# Design review: a minibinder for a lytic transglycosylase

One glutamate stood out in the site on this target, a bacterial lytic transglycosylase domain-containing protein, because enzymes of this family use a glutamate to cut peptidoglycan. Every structure and binding outcome here was computed, and none was measured.

Target sequence: MAKLMTLLVAAALLLGRGARADGDQLDAHIRAVLQKFGADVDGMPPDFSANVRAQRDAILRGTDARVLLQRKSQYWPMISKQLSDRSLPPELGYVVWVESDFEPGAKNTTSAGLWQFTATTARRFGLRVDPTVDERLDPEKSTRAAADYLAKLMSEFGPESFMLSLAGYNMGESMLRQSLQRVAQTQGGLRNAAHDFWHLWRMKLLSDETRSYVPRVIAAAVIGGHLDAYGFDASGR

Starting binder, 75 residues: MTTSRLTPEELRALERQLARAVSRVRRLRRRSRGGPRREVRRAARDAADELDDDFPGLDNGLMQQIIEQLQRAAA

Predicted starting complex, target first:
Amino acid sequence: MAKLMTLLVAAALLLGRGARADGDQLDAHIRAVLQKFGADVDGMPPDFSANVRAQRDAILRGTDARVLLQRKSQYWPMISKQLSDRSLPPELGYVVWVESDFEPGAKNTTSAGLWQFTATTARRFGLRVDPTVDERLDPEKSTRAAADYLAKLMSEFGPESFMLSLAGYNMGESMLRQSLQRVAQTQGGLRNAAHDFWHLWRMKLLSDETRSYVPRVIAAAVIGGHLDAYGFDASGR
Amino acid sequence: MTTSRLTPEELRALERQLARAVSRVRRLRRRSRGGPRREVRRAARDAADELDDDFPGLDNGLMQQIIEQLQRAAA
Repeated sequence: MAKLMTLLVAAALLLGRGARADGDQLDAHIRAVLQKFGADVDGMPPDFSANVRAQRDAILRGTDARVLLQRKSQYWPMISKQLSDRSLPPELGYVVWVESDFEPGAKNTTSAGLWQFTATTARRFGLRVDPTVDERLDPEKSTRAAADYLAKLMSEFGPESFMLSLAGYNMGESMLRQSLQRVAQTQGGLRNAAHDFWHLWRMKLLSDETRSYVPRVIAAAVIGGHLDAYGFDASGR
Repeated sequence: MTTSRLTPEELRALERQLARAVSRVRRLRRRSRGGPRREVRRAARDAADELDDDFPGLDNGLMQQIIEQLQRAAA
């Protein structure tokens, strides 16, 4: 009895140390991504980071690392170049993981391709979508359209406002603009791009879908930037 | 510089386009009964953004009413 209880207490303490160390490492990785995305790192709400952790765990449970990394290696150089050419952080390319698992042929009733454009949004950004051709399925053309869309969102909502660009990509710029006007009213008519996403979050002015979407992109960027730390090192690239 | 008013012609065009958008969203919702609502929400999102692009003179109050109608149609 006494030896067994000692071993159980030691095992519990070791498990507690492992869980705390994982939490500290994840927080550091989240903060690095937020900094690249222009958010005030110190302003991050605790429930935002908890949501990122939940999304990280869901991605790890639902993803075959070998398959995902093989697909990513085919498109990432082109994706990162087109984002960088528009002064966008390459980490915005993790939208592709969230939207399609890097499958260029991904298609459902409304959305298609790496970036999961609807036909309406695709045409707004210069993609041809008709009965004979669907350019949403073309990796290079759809990436150009997505980079143009993300750049337009950044231009409207402020330089270095990549958290807002992610929100706009999911909920639409019109709904985001309305929500940001509500934030500005509470801030005396002033906007601060580094804090605006946190205000939207705390004031519950993001849709339920967007409240999951943005943390999921952050989680994908965390895993993608730290493959060894999260068990994604089967191919090394 | 934005204007807070549409011409009567622009307002009639907006009303026709909004009515068509609401009808499309309602049809998608009916076809999606019991199924995933993401398609319906994306259609409402796209419609709001398309109207905003097509009518750059929309003021904040009118745009808010448009968004609410599209969201109700999607609900």

That glutamate, target E99, formed a salt bridge with R42 on the binder's second helix. The same helix met the target's threonines T110, T118, T120 and T121 and its stretch from Y169 to S174. The third helix lay against target S174, M175, Q178 and Q181. Each candidate was made from, and compared with, the baseline, meaning the best design up to that point.

## 1. R38M and D46Q

Once R38M and D46Q were introduced, the predicted interaction weakened sharply, and both swaps were dropped. Binder R38 had only grazed target N108 and E209, whereas D46 had hydrogen-bonded to target T118 and T121. The candidate could not be placed reliably on the target. Losing a short carboxylate suited to threonine hydroxyls was a plausible cause, but neither swap was tried alone.

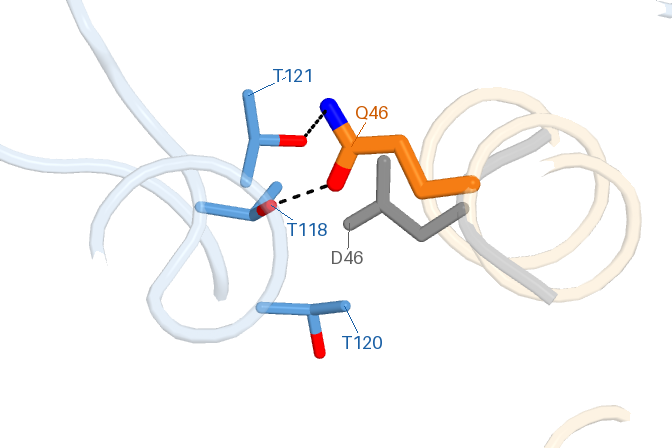
D46Q beside target T118, T120 and T121, with the old side chain gray, the new one orange and target residues blue. Throughout, dashed lines are the polar contacts of just the one model drawn; the text goes by what most predictions agree on, which may be fewer bonds.

## 2. Q64R and I67L

Under Q64R and I67L, predicted binding was better, and the pair entered the baseline. On helix 3, L67 lay against target S174, M175 and Q178 as isoleucine had, while position 64 still only brushed Q178. Elsewhere, binder E39 gained a hydrogen bond to target N108, and binder R42 lost one to target S111. Leucine may have fitted the surface better, though this candidate did not separate the swaps.

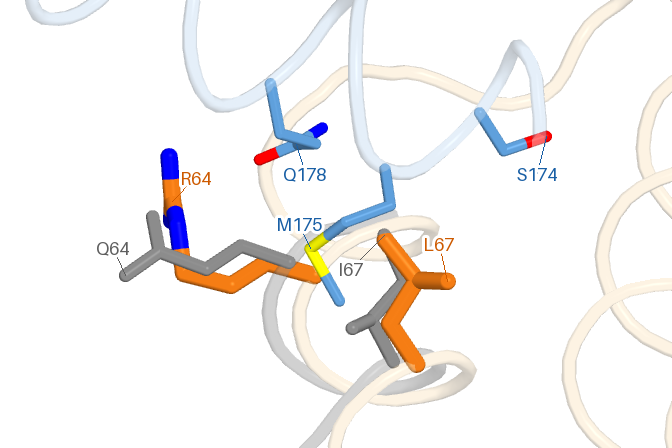
I67L and Q64R beside target S174, M175 and Q178.

## 3. D49L

Variant D49L behaved in the prediction as a severely compromised binder and was set aside. On helix 2, D49 had hydrogen-bonded to the backbone of target E173 and S174 and to the S174 side chain. Leucine rested against target R124 and E173 but could make none of those bonds. They apparently outweighed any repulsion between the aspartate and E173.

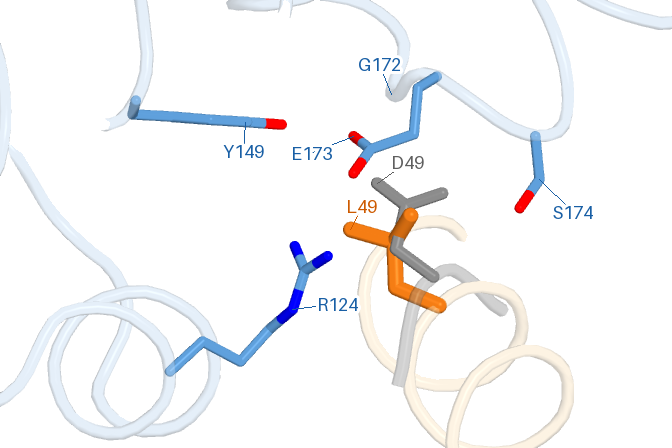
D49L among target R124, Y149, G172, E173 and S174.

## 4. R31K and R41V

Once R31K and R41V were made, the modelled interaction weakened, so the baseline stood. Position 31, on helix 1, had no lasting target contact with either side chain. On helix 2, the short, neutral valine gave up R41's salt bridge to target E209, which made it the likelier cause.

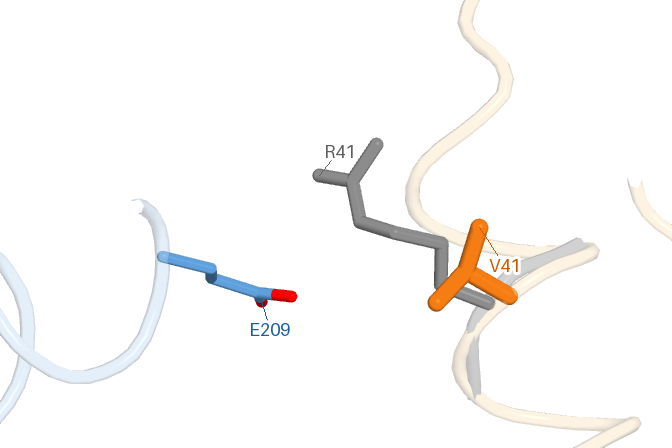
R41V beside target E209.

## 5. M63S

Under M63S, computed binding was worse, and methionine stayed. Both side chains at this helix 3 position only skimmed target S174 and Q178, so the direct contacts explained little. The cost may have been indirect, since binder D49 lost its hydrogen bond to the side chain of target S174 and binder R45 rearranged its contacts.

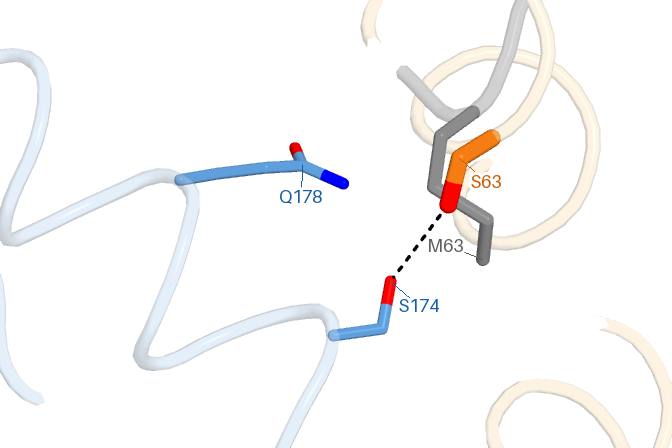
M63S beside target S174 and Q178.

## 6. L28D

Variant L28D was modelled as a greatly improved binder and became the baseline. This helix 1 position sat against target T110 before and after. Binder A43 gained contact with T110, while binder E39 lost its packing there and a hydrogen bond to target T109. A small charged residue may have suited this polar loop better than leucine, but the contacts did not account for so large a gain.

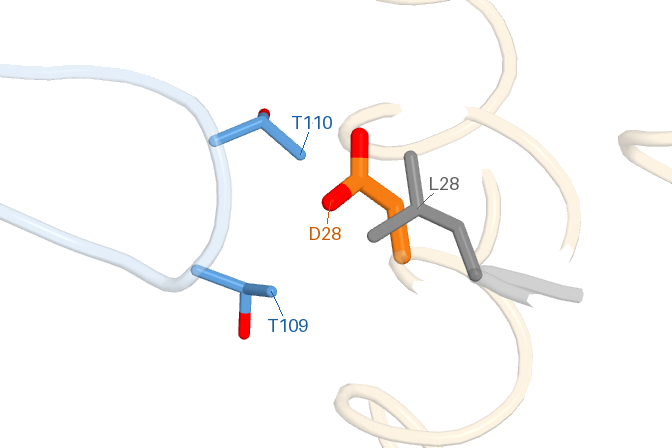
L28D beside target T109 and T110.

## 7. A47L

Once A47L was introduced, the predicted interaction persisted essentially unaltered, and the swap was not kept. Leucine reached from helix 2 to rest on target T120, which alanine had hardly met. Extra nonpolar contact there seemed to offer little.

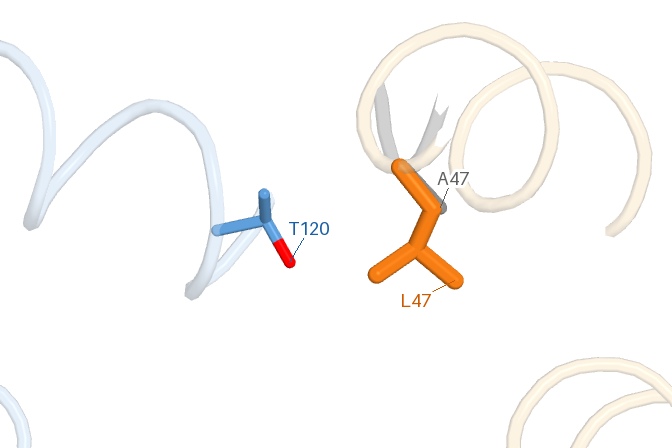
A47L beside target T120.

## 8. E50A and D52N

Under E50A and D52N, expected binding was about the same, and the baseline held. On helix 2, position 50 traded contact with target T120 for contact with R124. N52 lost the aspartate's hydrogen bond to target S174 and its salt bridge to R177. Those bonds looked dispensable, unless the alanine compensated for them.

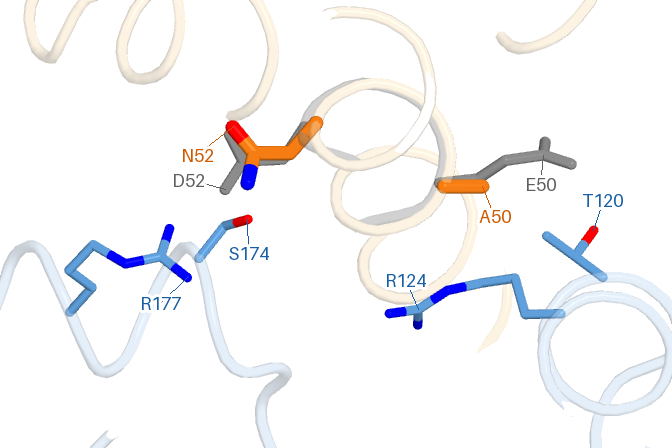
E50A and D52N beside target T120, R124, S174 and R177.

## 9. E50D

Variant E50D came out as a weaker predicted binder and was discarded. The shorter acid kept contact with target T120 and added R124, while binder D46 stopped packing against T120. Candidate 8 had lost that same packing without penalty, so the contacts left this decline unexplained.

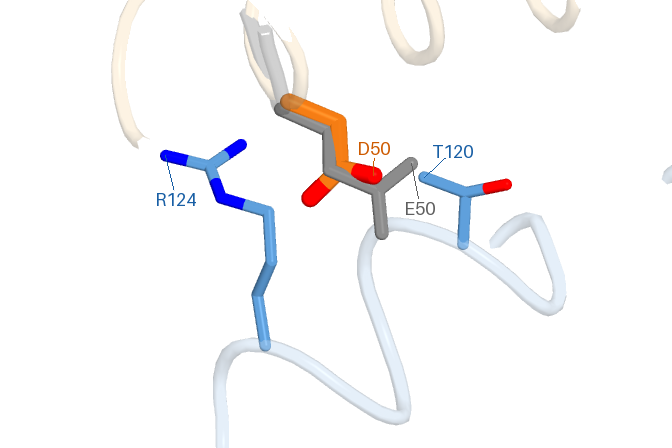
E50D beside target T120 and R124.

## 10. A47N, D49Y, D53N and M63S

Once A47N, D49Y, D53N and M63S were combined, the computed interaction weakened greatly, and none was kept. No dependable binding arrangement emerged. The swaps removed the carboxylates through which binder D49 had bonded to target E173 and S174 and binder D53 had paired with target R124. Replacing D49 or M63 had already hurt separately, so several losses may have added up.

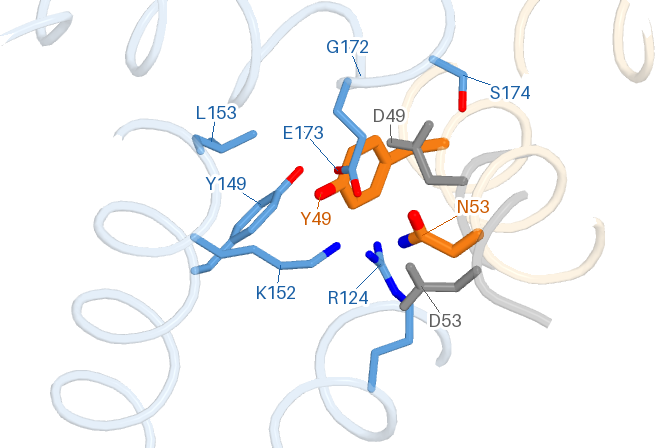
D49Y and D53N, laid onto the earlier design's pose, among target R124, Y149, K152, L153, G172, E173 and S174.

## 11. R45Y, E50A, D52N and L58I

Under R45Y, E50A, D52N and L58I, predicted binding was better, and all four joined the baseline. On helix 2, R45 had bonded to the backbone of target N170 and formed a salt bridge with E209. Tyrosine instead lay against target M171 and M175, and methionines generally pair well with aromatic rings.

A50 and N52 behaved as in candidate 8, and loop position 58 still made no steady target contact. Binder R38 and N60 gained packing against target E209 and Q181, respectively. Tyrosine was a plausible contributor, but its effect was not isolated.

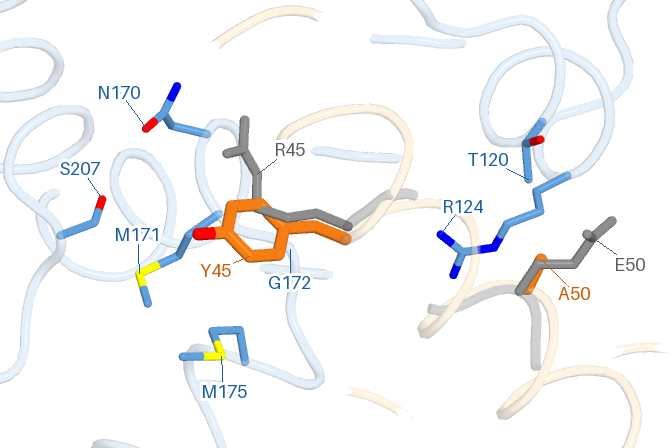
R45Y and E50A among target T120, R124, N170, M171, G172, M175 and S207.

## 12. R64Q

Variant R64Q behaved in the model as a binder equivalent to the baseline, which retained arginine. Either side chain only brushed target Q178. This reversal suggested that I67L had mattered more in candidate 2, although the surrounding design had since changed.

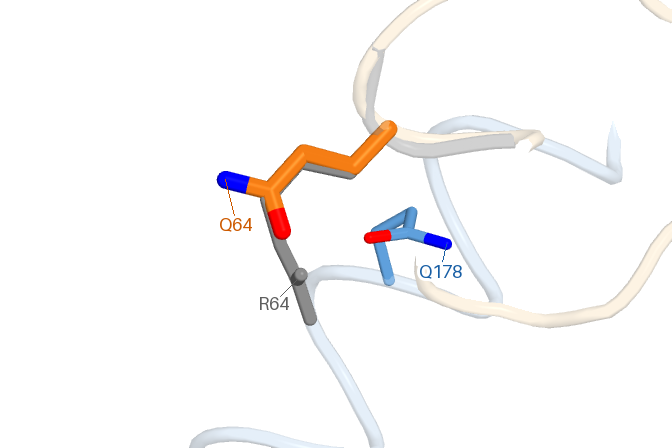
R64Q beside target Q178.

## 13. A48N and N60D

Once A48N and N60D were introduced, the predicted interaction weakened, and both were dropped. Position 48, on helix 2, stayed at the fringe of target S174. On helix 3, D60 kept a hydrogen bond to target Q181 but lost the packing there and a backbone hydrogen bond to Q178. Binder L67 also lost its packing against Q178. A loosened third helix was one possible reading, though A48N could have contributed.

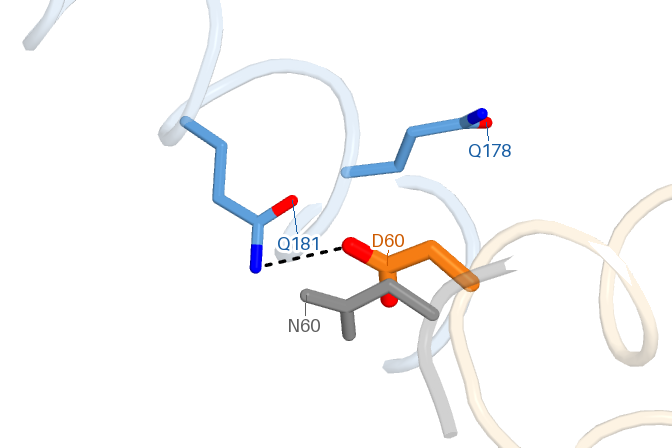
N60D beside target Q178 and Q181.

## 14. E39D, Y45N, N52G and R64Q

Under E39D, Y45N, N52G and R64Q, modelled binding was largely unaffected, and the baseline remained. Binder D39 preserved the hydrogen bond to target N108. N45 gave up target M175 but packed against M171 and bonded to its backbone. Positions 52 and 64 had little contact to lose. An aromatic ring at 45 thus appeared optional, at least alongside these other swaps.

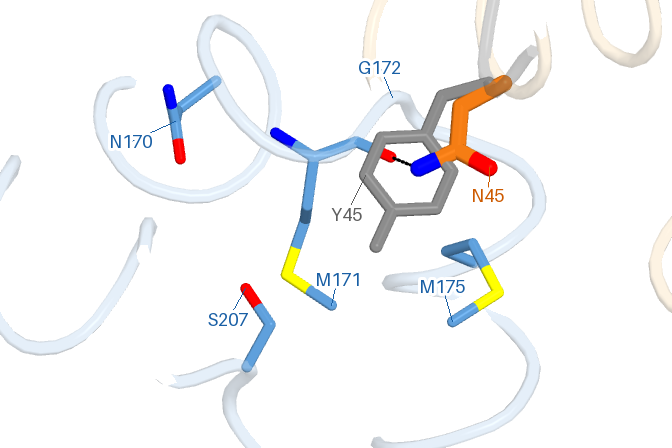
Y45N among target N170, M171, G172, M175 and S207.

## 15. D53E and M63E

The variant carrying D53E and M63E was predicted to be a much poorer binder and was set aside. Neither glutamate held a steady target contact. Binder D53's salt bridge to target R124 disappeared, as did M63's packing against target S174 and A50's against R124. Extra length at 53, new charge at 63, or both could have been responsible.

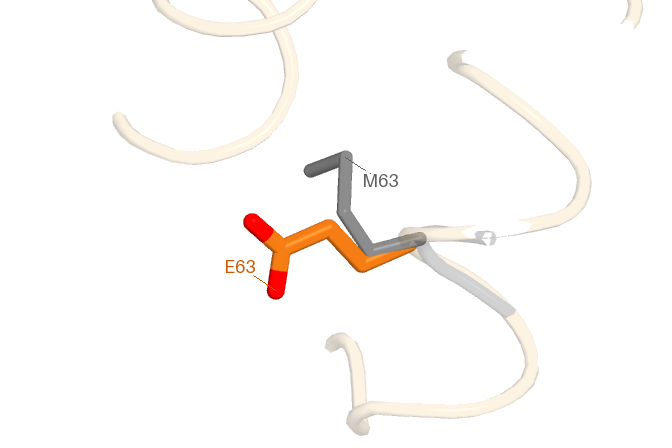
M63E, with the old binder laid onto the new pose and no target residue drawn.

## 16. S32R, E39L, Y45K and P56V

Once S32R, E39L, Y45K and P56V were introduced, the computed interaction weakened sharply, and the baseline stood. The prediction settled on no reliable placement. Leucine could not reproduce binder E39's hydrogen bond to target N108, and lysine replaced the ring that had lain on target M171 and M175. Binder S32, on helix 1, and P56, in a loop, had made little or no contact, but swapping them might have disturbed the fold. The causes could not be separated.

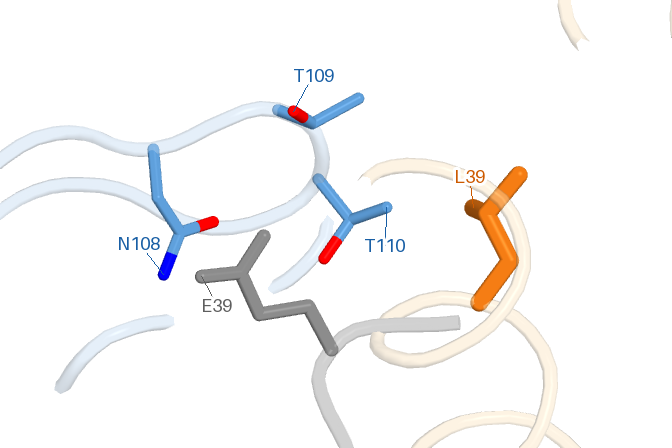
E39L, laid onto the earlier design's pose, beside target N108, T109 and T110.

## The resulting design

Candidate 11 was the best overall, with predicted binding far better than the start and a confidently modelled interface. It carried L28D, R45Y, E50A, D52N, L58I, Q64R and I67L.

Final sequence: MTTSRLTPEELRALERQLARAVSRVRRDRRRSRGGPRREVRRAAYDAADALNDDFPGIDNGLMRQILEQLQRAAA

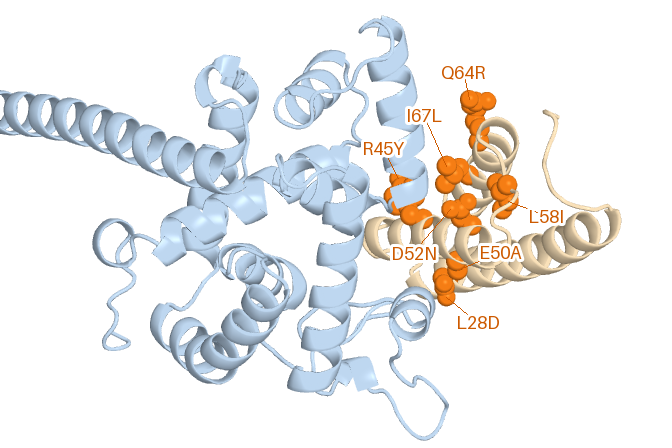
The whole final complex, with the target pale blue, the binder pale orange and side chains that differ from the start as orange spheres.

## What the predictions favored

The predictions favored a largely polar second helix. The clearest case was aspartate at binder position 49, bonded to target E173 and S174. Binder R41 against target E209, D46 against T118 and T121, and D53 against R124 also seemed worth keeping, though they were changed only in combined swaps. Binder R42 paired with target E99 and was never varied.

Around that core, the models favored aspartate over leucine at binder position 28, beside target T110. They accepted either acid at 39, facing target N108, and tyrosine or asparagine at 45, facing M171. On helix 3 they favored neutral, polar N60 with nonpolar M63 and L67. Binder positions 47, 52 and 64 tolerated some change.

The single swaps to avoid were leucine at 49, aspartate at 50 and serine at 63. Combinations that removed the charge at 41 or 46, placed an acid at 60 or 63, or replaced D53 also lowered predicted binding.